The target is bacterial ribonuclease H.

Target sequence: MKLQNPPENRHDTVLPLPLEVKANAWAVDAGCSGNPGAMEYQGVDLATGEHLFHFGPVLGTNNIGEFLAIVHALALMEKQGIRDKVIYSDSYNAILWVNKKKCKTTLVYNEKTAELHKVIARAEQWLRTHIVTTPIIKWETKQWGEIPADFGRK

Starting minibinder, the first baseline: QPYEDLTPEERAIYAEFERRFQAVWDEFLDQFLEVYKKYPFSLFDDKEGPEEGDRRYKRNSRKHQKIQRRLRRDYNRRIDALEEEEREALRRQ

The two are predicted to dock like this:
Amino acid sequence: MKLQNPPENRHDTVLPLPLEVKANAWAVDAGCSGNPGAMEYQGVDLATGEHLFHFGPVLGTNNIGEFLAIVHALALMEKQGIRDKVIYSDSYNAILWVNKKKCKTTLVYNEKTAELHKVIARAEQWLRTHIVTTPIIKWETKQWGEIPADFGRK
Amino acid sequence: QPYEDLTPEERAIYAEFERRFQAVWDEFLDQFLEVYKKYPFSLFDDKEGPEEGDRRYKRNSRKHQKIQRRLRRDYNRRIDALEEEEREALRRQ
């Protein structure tokens, strides 16, 4: 099981987007090899193609990664003063978890997962202490193809 | 190739190398975890003002990316080496 490096920042080159997709947006996604397994997540800017962030790999699950990816984008937007973009995720469960401010994971707590559980708890606390007005929109893979933040593995 | 068609000797080789692959993976995750401990993930922390919090996050993120690229390359090299050892062990059967 080999790992690719995270992508470098892209040039300001815009890929064509489906008509229904808002270009003034960030897209997020997670990958995980196994359940639990090597979990990671990332975000890209749809307007510019810029690679915005990457986290992992750590021992986790895909659902944890998709939840954290959305909260990462929200927190980064807040720190950068960005108020006019939306977030796309292809995970219905992660969007639900963010709206409920709770990551409903069953990942075992042990010495290998303790740091990830701390990150989860901090993300949940961040959601409870901030007013989130950023729209979080379901990416429609069947109609639009793979989300641009997809890892492209396998 | 279904595993039930393997000889007992081949099954033992695959089982031994699965343990060794897992050990390489576990060491990689430990190394990666130590990077997060040294350069803590700080995005969700509110203790600092927004400008200082953003600078610290960006600094830690850059250090993370630099180290993780090296760790990923080292891990892939070790996996390649272990796969070659496995192929060699199977050929000797």
């Amino acid at each position: 099981m080999k790992l690719q490096n995270p992508p470098e920042n892209r040039h300001d080159t815009v890929l064509p987007l489906p008509l229904e997709v808002k270009a003034n947006a960030w897209a997020v996604d997670a990958g995980c090899s196994g359940n639990p397994g090597a979990m990671e997540y990332q975000g890209v800017d749809l307007a510019t193609g810029e690679h915005l962030f990457h986290f992992g790999p750590v021992l986790g699950t895909n659902n944890i990664g998709e939840f954290l990816a959305i909260v990462h984008a929200l927190a980064l937007m807040e720190k950068q003063g960005i108020r006019d973009k939306v977030i796309y995720s292809d995970s219905y469960n992660a969007i639900l978890w963010v709206n409920k401010k709770k990551c409903k994971t069953t990942l075992v707590y042990n010495e290998k997962t303790a740091e990830l559980h701390k990150v989860i708890a901090r993300a949940e606390q961040w959601l409870r202490t901030h007013i989130v007005t950023t729209p979080i929109i379901k990416w429609e893979t069947k109609q639009w193809g793979e989300i641009p933040a997809d890892f492209g593995r396998k | 190739q279904p595993y039930e068609d393997l000889t007992p000797e081949e099954r033992a080789i695959y089982a031994e190398f699965e343990r060794r692959f897992q050990a390489v993976w576990d060491e990689f995750l430990d190394q990666f975890l130590e990077v997060y401990k040294k350069y803590p993930f700080s995005l969700f922390d509110d203790k600092e003002g927004p400008e200082e919090g953003d600078r610290r996050y960006k600094r830690n993120s850059r250090k993370h990316q630099k180290i993780q690229r090296r760790l990923r390359r080292d891990y892939n090299r070790r996996i390649d080496a272990l796969e070659e050892e496995e192929r060699e062990a199977l050929r000797r059967q």

Every structure and binding outcome here is predicted by computation; none has been measured.

Q: Is p.Asp30Glu + p.Phe41Asn predicted to compromise binding relative to the baseline?

A: Yes, it compromises predicted binding. In the baseline, Asp30 on the binder's first helix forms a salt bridge with target Lys112, and Phe41 in the binder's loop rests against target Phe55, His72 and Val119. The variant cannot be placed reliably, so its contacts are unknown. Glutamate keeps the charge, whereas asparagine puts a small polar group against a largely nonpolar patch. That makes position 41 the likelier cause, though this design does not separate the replacements.

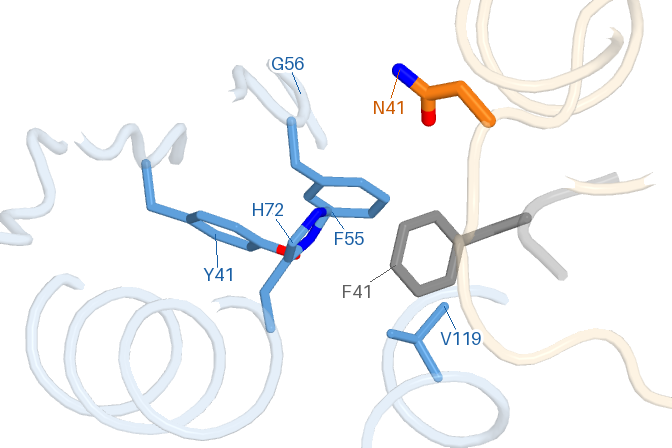
The p.Phe41Asn site, with the old side chain in gray, the new one in orange, and target residues including Phe55, His72 and Val119 in blue. Here and below, any dashes link polar atoms that lie close in one sampled model; the text goes by what most predictions agree on, which may be fewer bonds.

Q: Would p.Arg72Glu tighten or loosen the modelled grip on the target?

A: Loosen it. Arg72, on the binder's second helix, pairs with target Glu40, hydrogen-bonds to His54 and the Gln4 backbone, and lies against Leu3 and Pro6. No dependable arrangement emerges with glutamate. Reversing the charge probably turns attraction to Glu40 into repulsion, outweighing any relief from having target Arg153, a like charge, close to the arginine.

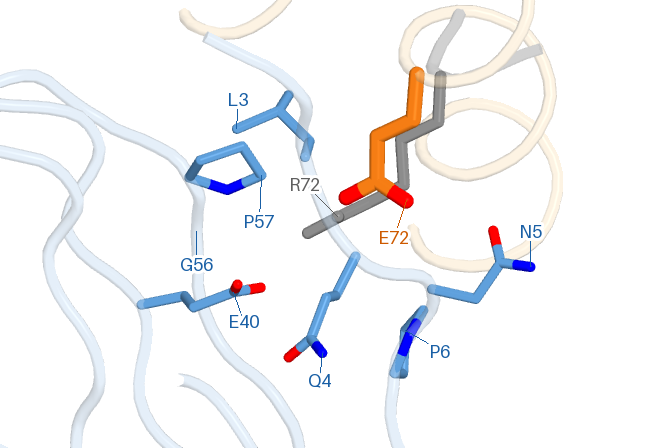
The p.Arg72Glu site with target Leu3, Gln4, Pro6 and Glu40.

Q: Is the p.Arg72Tyr variant expected to hold on to the target more tightly?

A: Seemingly not; its predicted grip loosens. Its position on the target is also uncertain. Tyrosine can pack and hydrogen-bond, but cannot form the salt bridge to target Glu40. Since both an acidic and a neutral replacement fare worse, arginine's positive charge and reach appear to matter.

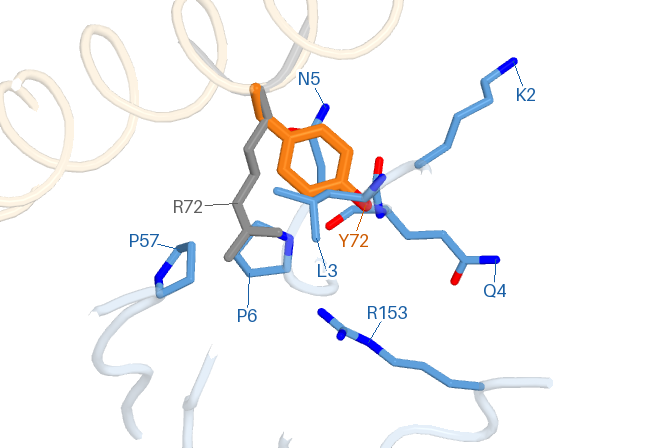
The p.Arg72Tyr variant overlaid on the baseline pose, near target Leu3, Gln4, Pro6 and Arg153.

Q: Does p.Asp46Ala confer improved recognition of the target in the prediction?

A: No, predicted recognition worsens. Asp46 in the binder's loop only grazes target Trp126, Thr129 and His130, and the alanine variant has no trustworthy placement. The contacts do not explain the loss; perhaps aspartate helps shape the loop.

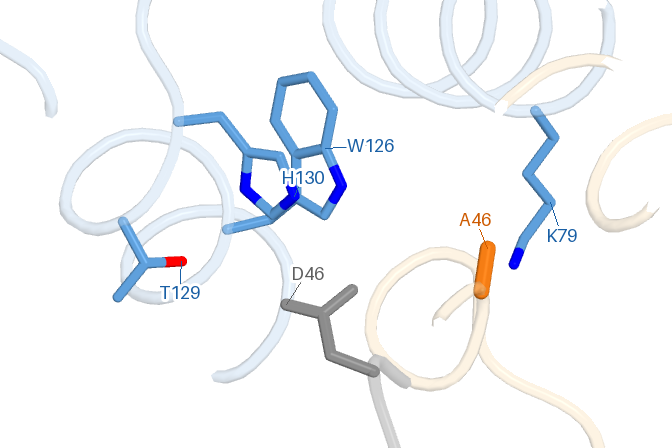
The p.Asp46Ala variant overlaid on the baseline pose, beside target Lys79, Trp126, Thr129 and His130.

Q: Is p.Tyr36Ser + p.Asp80Ala predicted to improve recognition of the target?

A: No, computed recognition worsens. Tyr36 on the binder's first helix covers target Phe55 and Val58 and hydrogen-bonds to the Gly56 backbone, while Asp80 on the second helix pairs with target Lys2. The new contacts cannot be assigned, but serine lacks the ring and alanine lacks the charge. Either loss, or both, could be responsible.

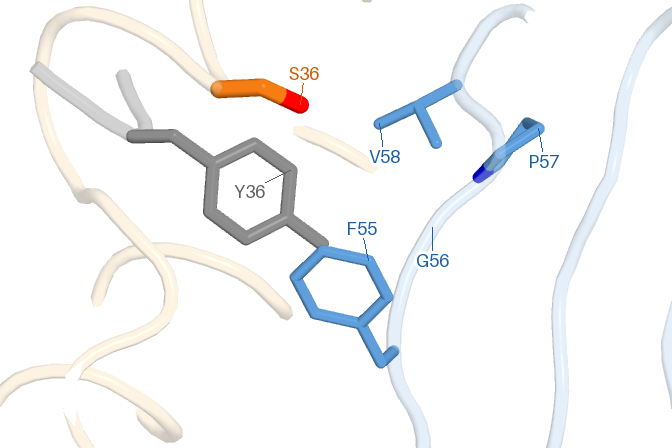
The p.Tyr36Ser site with target Phe55, Gly56, Pro57 and Val58.

Q: Does p.Phe41Leu compromise computed binding relative to the baseline?

A: Yes, it does. The baseline's loop phenylalanine meets target Phe55, His72 and Val119, and with leucine the complex is no longer modelled convincingly. Nonpolar character alone therefore seems insufficient. The patch may need a broad, flat ring, which would also fit the earlier design carrying asparagine here.

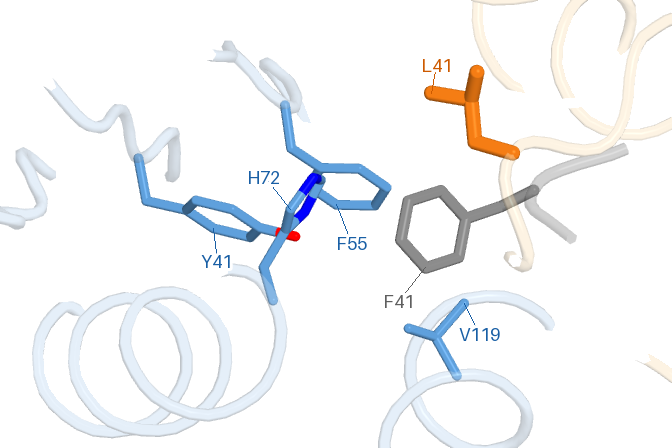
The p.Phe41Leu variant overlaid on the baseline pose, with target Tyr41, Phe55, His72 and Val119.

Q: Would p.Asp45Gly tighten or loosen the predicted grip?

A: Loosen it, so the starting design remains the baseline. Binder Asp45 makes only glancing contact with target Lys79 and Arg122, and the variant's contacts are unresolved. Glycine may make the loop too flexible, and it also removes a negative charge near basic target residues.

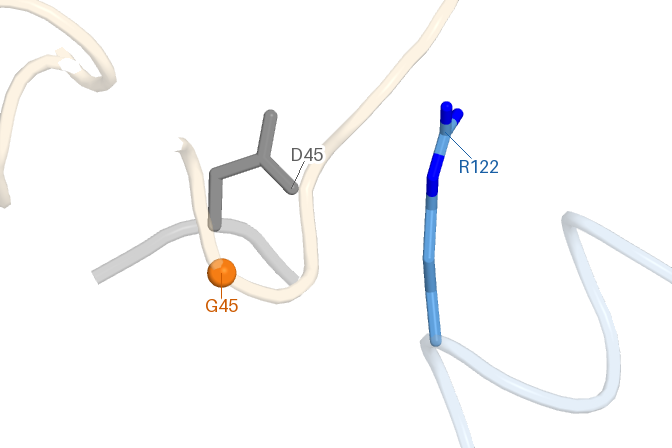
The p.Asp45Gly site beside target Arg122.

Q: Does the p.His64Tyr variant hold on to the target more tightly in the model?

A: Seemingly yes, by a large predicted margin, and it becomes the baseline. His64 on the binder's second helix has no lasting target contact, whereas tyrosine hydrogen-bonds to the backbone of target Gly56. Its longer side chain plausibly spans a gap that histidine cannot.

Nearby contacts shift too. Binder Gln65 gains a hydrogen bond to the target's His54 backbone, binder Trp25 meets target Pro57, and binder Phe32 trades target Gly56 for Leu3. Binder Phe28 loses touch with target Leu3 and Pro57.

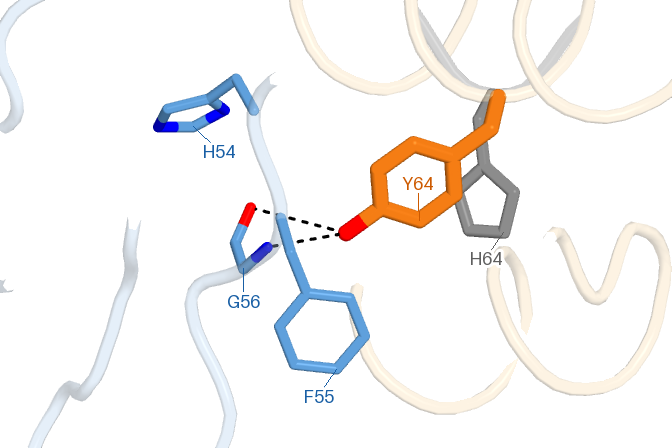
The p.His64Tyr site with target His54, Phe55 and Gly56.

Q: Is the p.Leu29Phe + p.Tyr36His variant a stronger predicted binder than the baseline?

A: No, it is predicted to be far weaker. On the baseline's first helix, Leu29 sits against target Val58 and Leu59, and Tyr36 now contacts target Phe55, Glu115 and Val119. The variant finds no reliable fit. Phenylalanine may crowd its site and histidine may cover too little nonpolar surface, but neither effect is isolated.

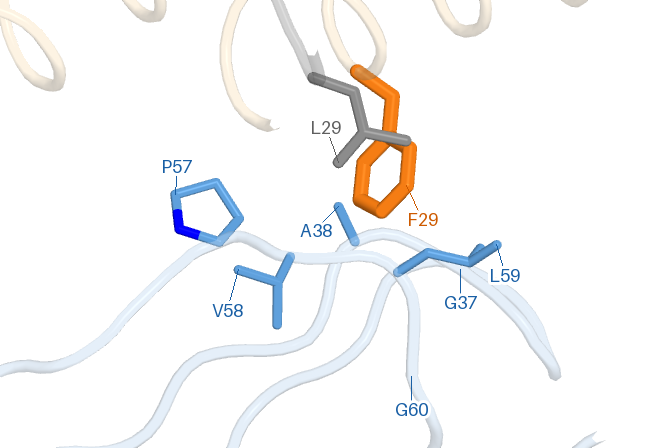
The p.Leu29Phe site with target Ala38, Pro57, Val58 and Leu59.

Q: Does p.Trp25Leu confer improved recognition in the prediction?

A: Yes, predicted recognition improves, and the replacement is carried forward. Trp25 on the binder's first helix lies against target Met1, Ala38 and Pro57, while leucine merely brushes Ala38. Binder Leu29, however, gains contact with target Ala38 and Pro57, although binder Asn76 stops packing against target Leu3. Removing the bulky ring may let the neighboring leucine settle closer.

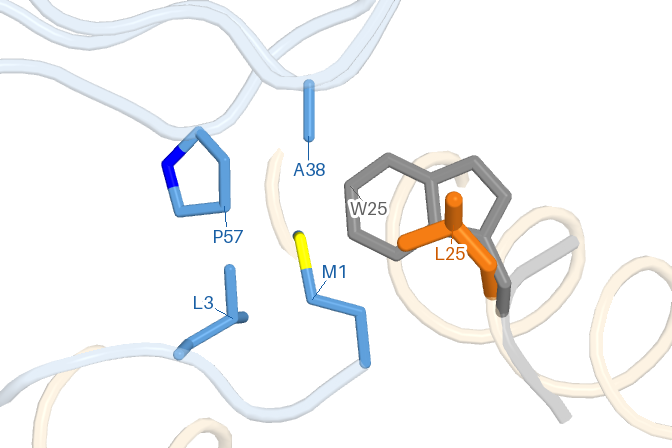
The p.Trp25Leu site with target Met1, Leu3, Ala38 and Pro57.

Q: Does p.Leu33Trp + p.Ile79Glu compromise modelled binding relative to the baseline?

A: No, it roughly matches it, and the baseline stays. On the binder's first helix, Leu33 touches target Glu115, and tryptophan also reaches Val58, Leu116 and Val119. On the second helix, Ile79 leans on target Lys2, whereas glutamate touches Met1 and hydrogen-bonds to the Met1 and Lys2 backbone.

Elsewhere, binder Phe28 takes over target Leu3 and Pro57 from binder Phe32, which shifts to target Phe55, and binder Tyr36 loses target Glu115. The gains and losses may cancel.

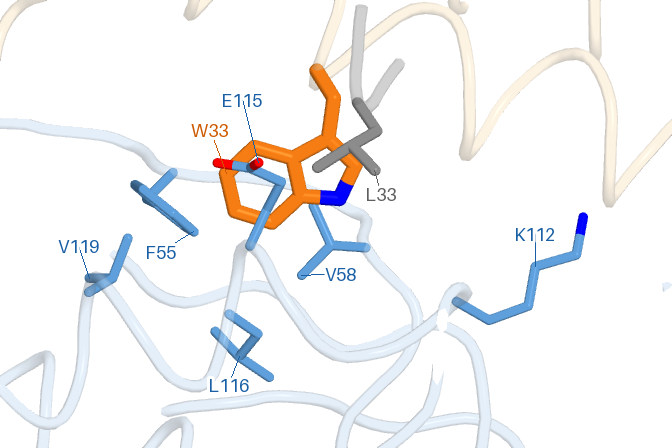
The p.Leu33Trp site with target Val58, Glu115, Leu116 and Val119.

Q: Would p.Leu33Tyr + p.Asp45Asn tighten or loosen the computed grip?

A: Loosen it greatly, so neither replacement is kept. Binder Tyr33 retains leucine's contact with target Glu115, adds Val58 and hydrogen-bonds to the Leu116 backbone. In the binder's loop, Asp45 has by now formed a salt bridge with target Arg122; asparagine keeps the contact without the charge pairing. Binder Asp30 also loses its bridge to target Lys112, and binder Tyr36 leaves target Glu115. The lost salt bridges plausibly outweigh the added contacts, though neither replacement can be blamed alone.

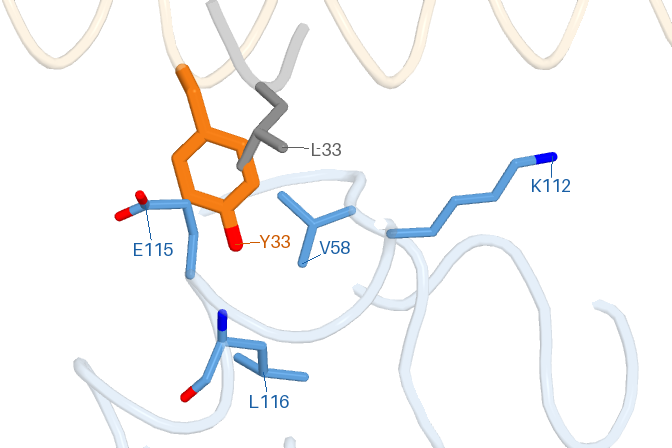
The p.Leu33Tyr site with target Val58, Lys112, Glu115 and Leu116.

Q: Is the p.Phe32Val + p.Ser42Asp variant expected to hold on more tightly?

A: Seemingly yes, and both replacements enter the baseline. On the binder's first helix, Val32 keeps phenylalanine's contact with target Pro57 but gives up Leu3, while binder Phe28 regains both. In the binder's loop, Ser42 has no consistent partner, whereas aspartate pairs with target Arg122, and binder Asp45 loses that bridge. More room for Phe28 or a better-placed charge could each account for the gain.

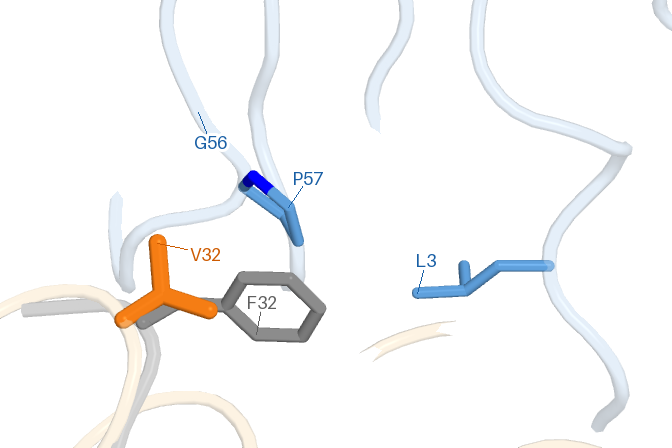
The p.Phe32Val site with target Leu3, Gly56 and Pro57.

Q: Is the p.Phe28Tyr variant predicted to be a stronger binder than the baseline?

A: No, about equivalent, and it is not retained. Phe28 on the binder's first helix contacts target Leu3 and Pro57, while tyrosine keeps only Pro57. The ring seems to do the useful work, with the hydroxyl adding no evident benefit.

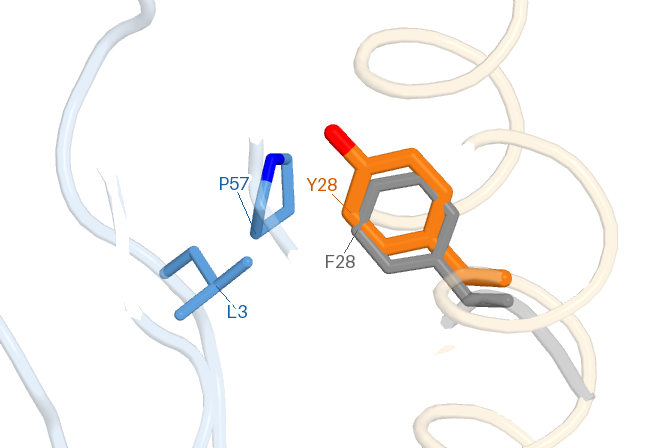
The p.Phe28Tyr site with target Leu3 and Pro57.

Q: Does p.Leu25Val + p.Asp80Gly confer improved recognition in the model?

A: No; predicted recognition is essentially unaffected, and the baseline stands. Binder Leu25 scarcely reaches target Ala38, and valine makes no persistent contact. Binder Asp80 packs and forms a salt bridge with target Lys2, which glycine hardly touches. That bridge appears dispensable here, hinting that Tyr36 is the greater loss in p.Tyr36Ser + p.Asp80Ala, although the baselines differ.

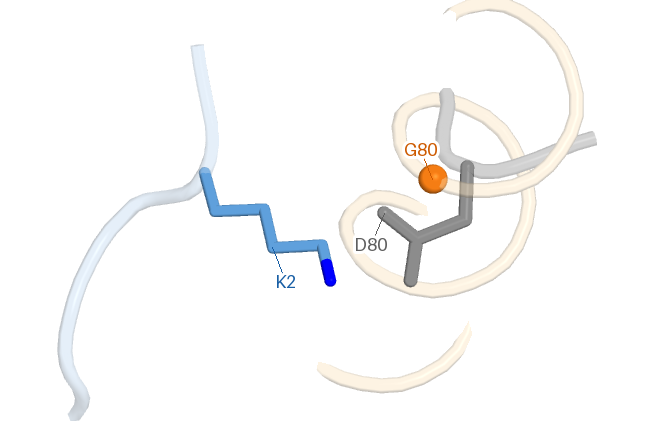
The p.Asp80Gly site beside target Lys2.

Q: Does p.Tyr57Lys compromise predicted binding relative to the baseline?

A: No, it about matches it, and the baseline is unchanged. Tyr57 on the binder's second helix hydrogen-bonds to target His72 and rests against His72 and Leu76, whereas lysine finds no stable partner. Shifts in the binder's loop may compensate: Leu43 gains target Phe55 and Val119 while losing Ala75, and binder Asp45 pairs with target Lys79, although binder Phe41 leaves target Phe55 and His72.

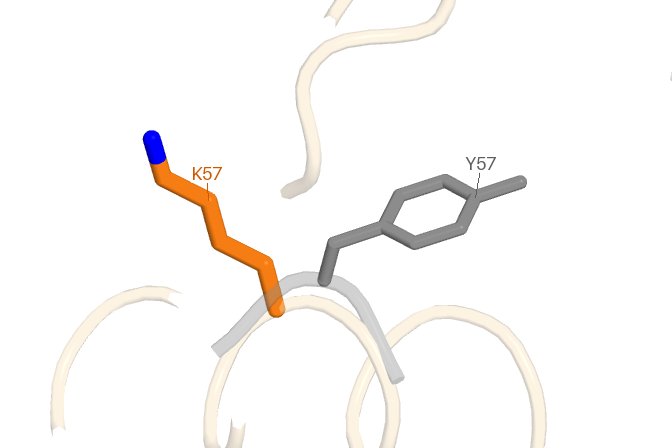
The p.Tyr57Lys site, with the baseline binder overlaid on the new pose and no target residue near enough to be drawn.

The best design overall carries p.Trp25Leu + p.Phe32Val + p.Ser42Asp + p.His64Tyr. It is predicted to bind far better than the start, with a confidently modelled interface.

Its sequence: QPYEDLTPEERAIYAEFERRFQAVLDEFLDQVLEVYKKYPFDLFDDKEGPEEGDRRYKRNSRKYQKIQRRLRRDYNRRIDALEEEEREALRRQ

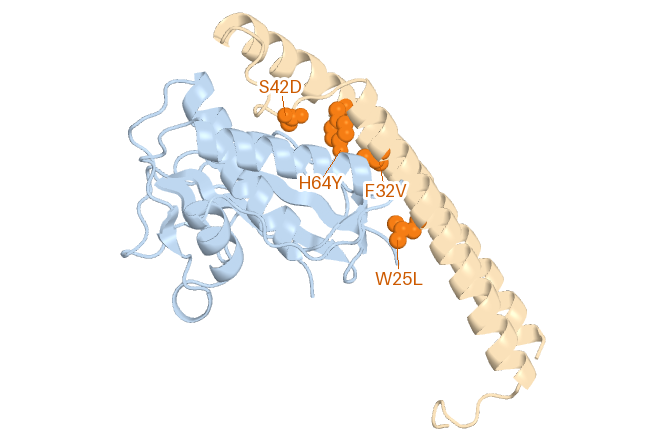
The whole final complex, with the target in pale blue, the binder in pale orange and side chains that differ from the start as orange spheres.

The predictions favor a binder whose loop presents Phe41, Leu43 and Phe44 to the largely nonpolar surface around target His72, with an aromatic ring preferred at 41. On the first helix, they favor Leu29 and Tyr36 against the target stretch from Phe55 to Leu59, a ring at 28, and modest side chains at 25 and possibly 32. On the second helix, they favor Tyr64 reaching the target's Gly56 backbone and Arg72 pairing with target Glu40. Acidic binder residues at 30 and 42 complement target Lys112 and Arg122, while binder positions 57 and 80 appear more tolerant.

The predictions argue against removing the binder's positive charge at 72, the ring at 41 or the loop aspartates at 45 and 46. On the less certain evidence of paired replacements, they also favor keeping tyrosine at 36 and show no reward for extra bulk at 29 or 33.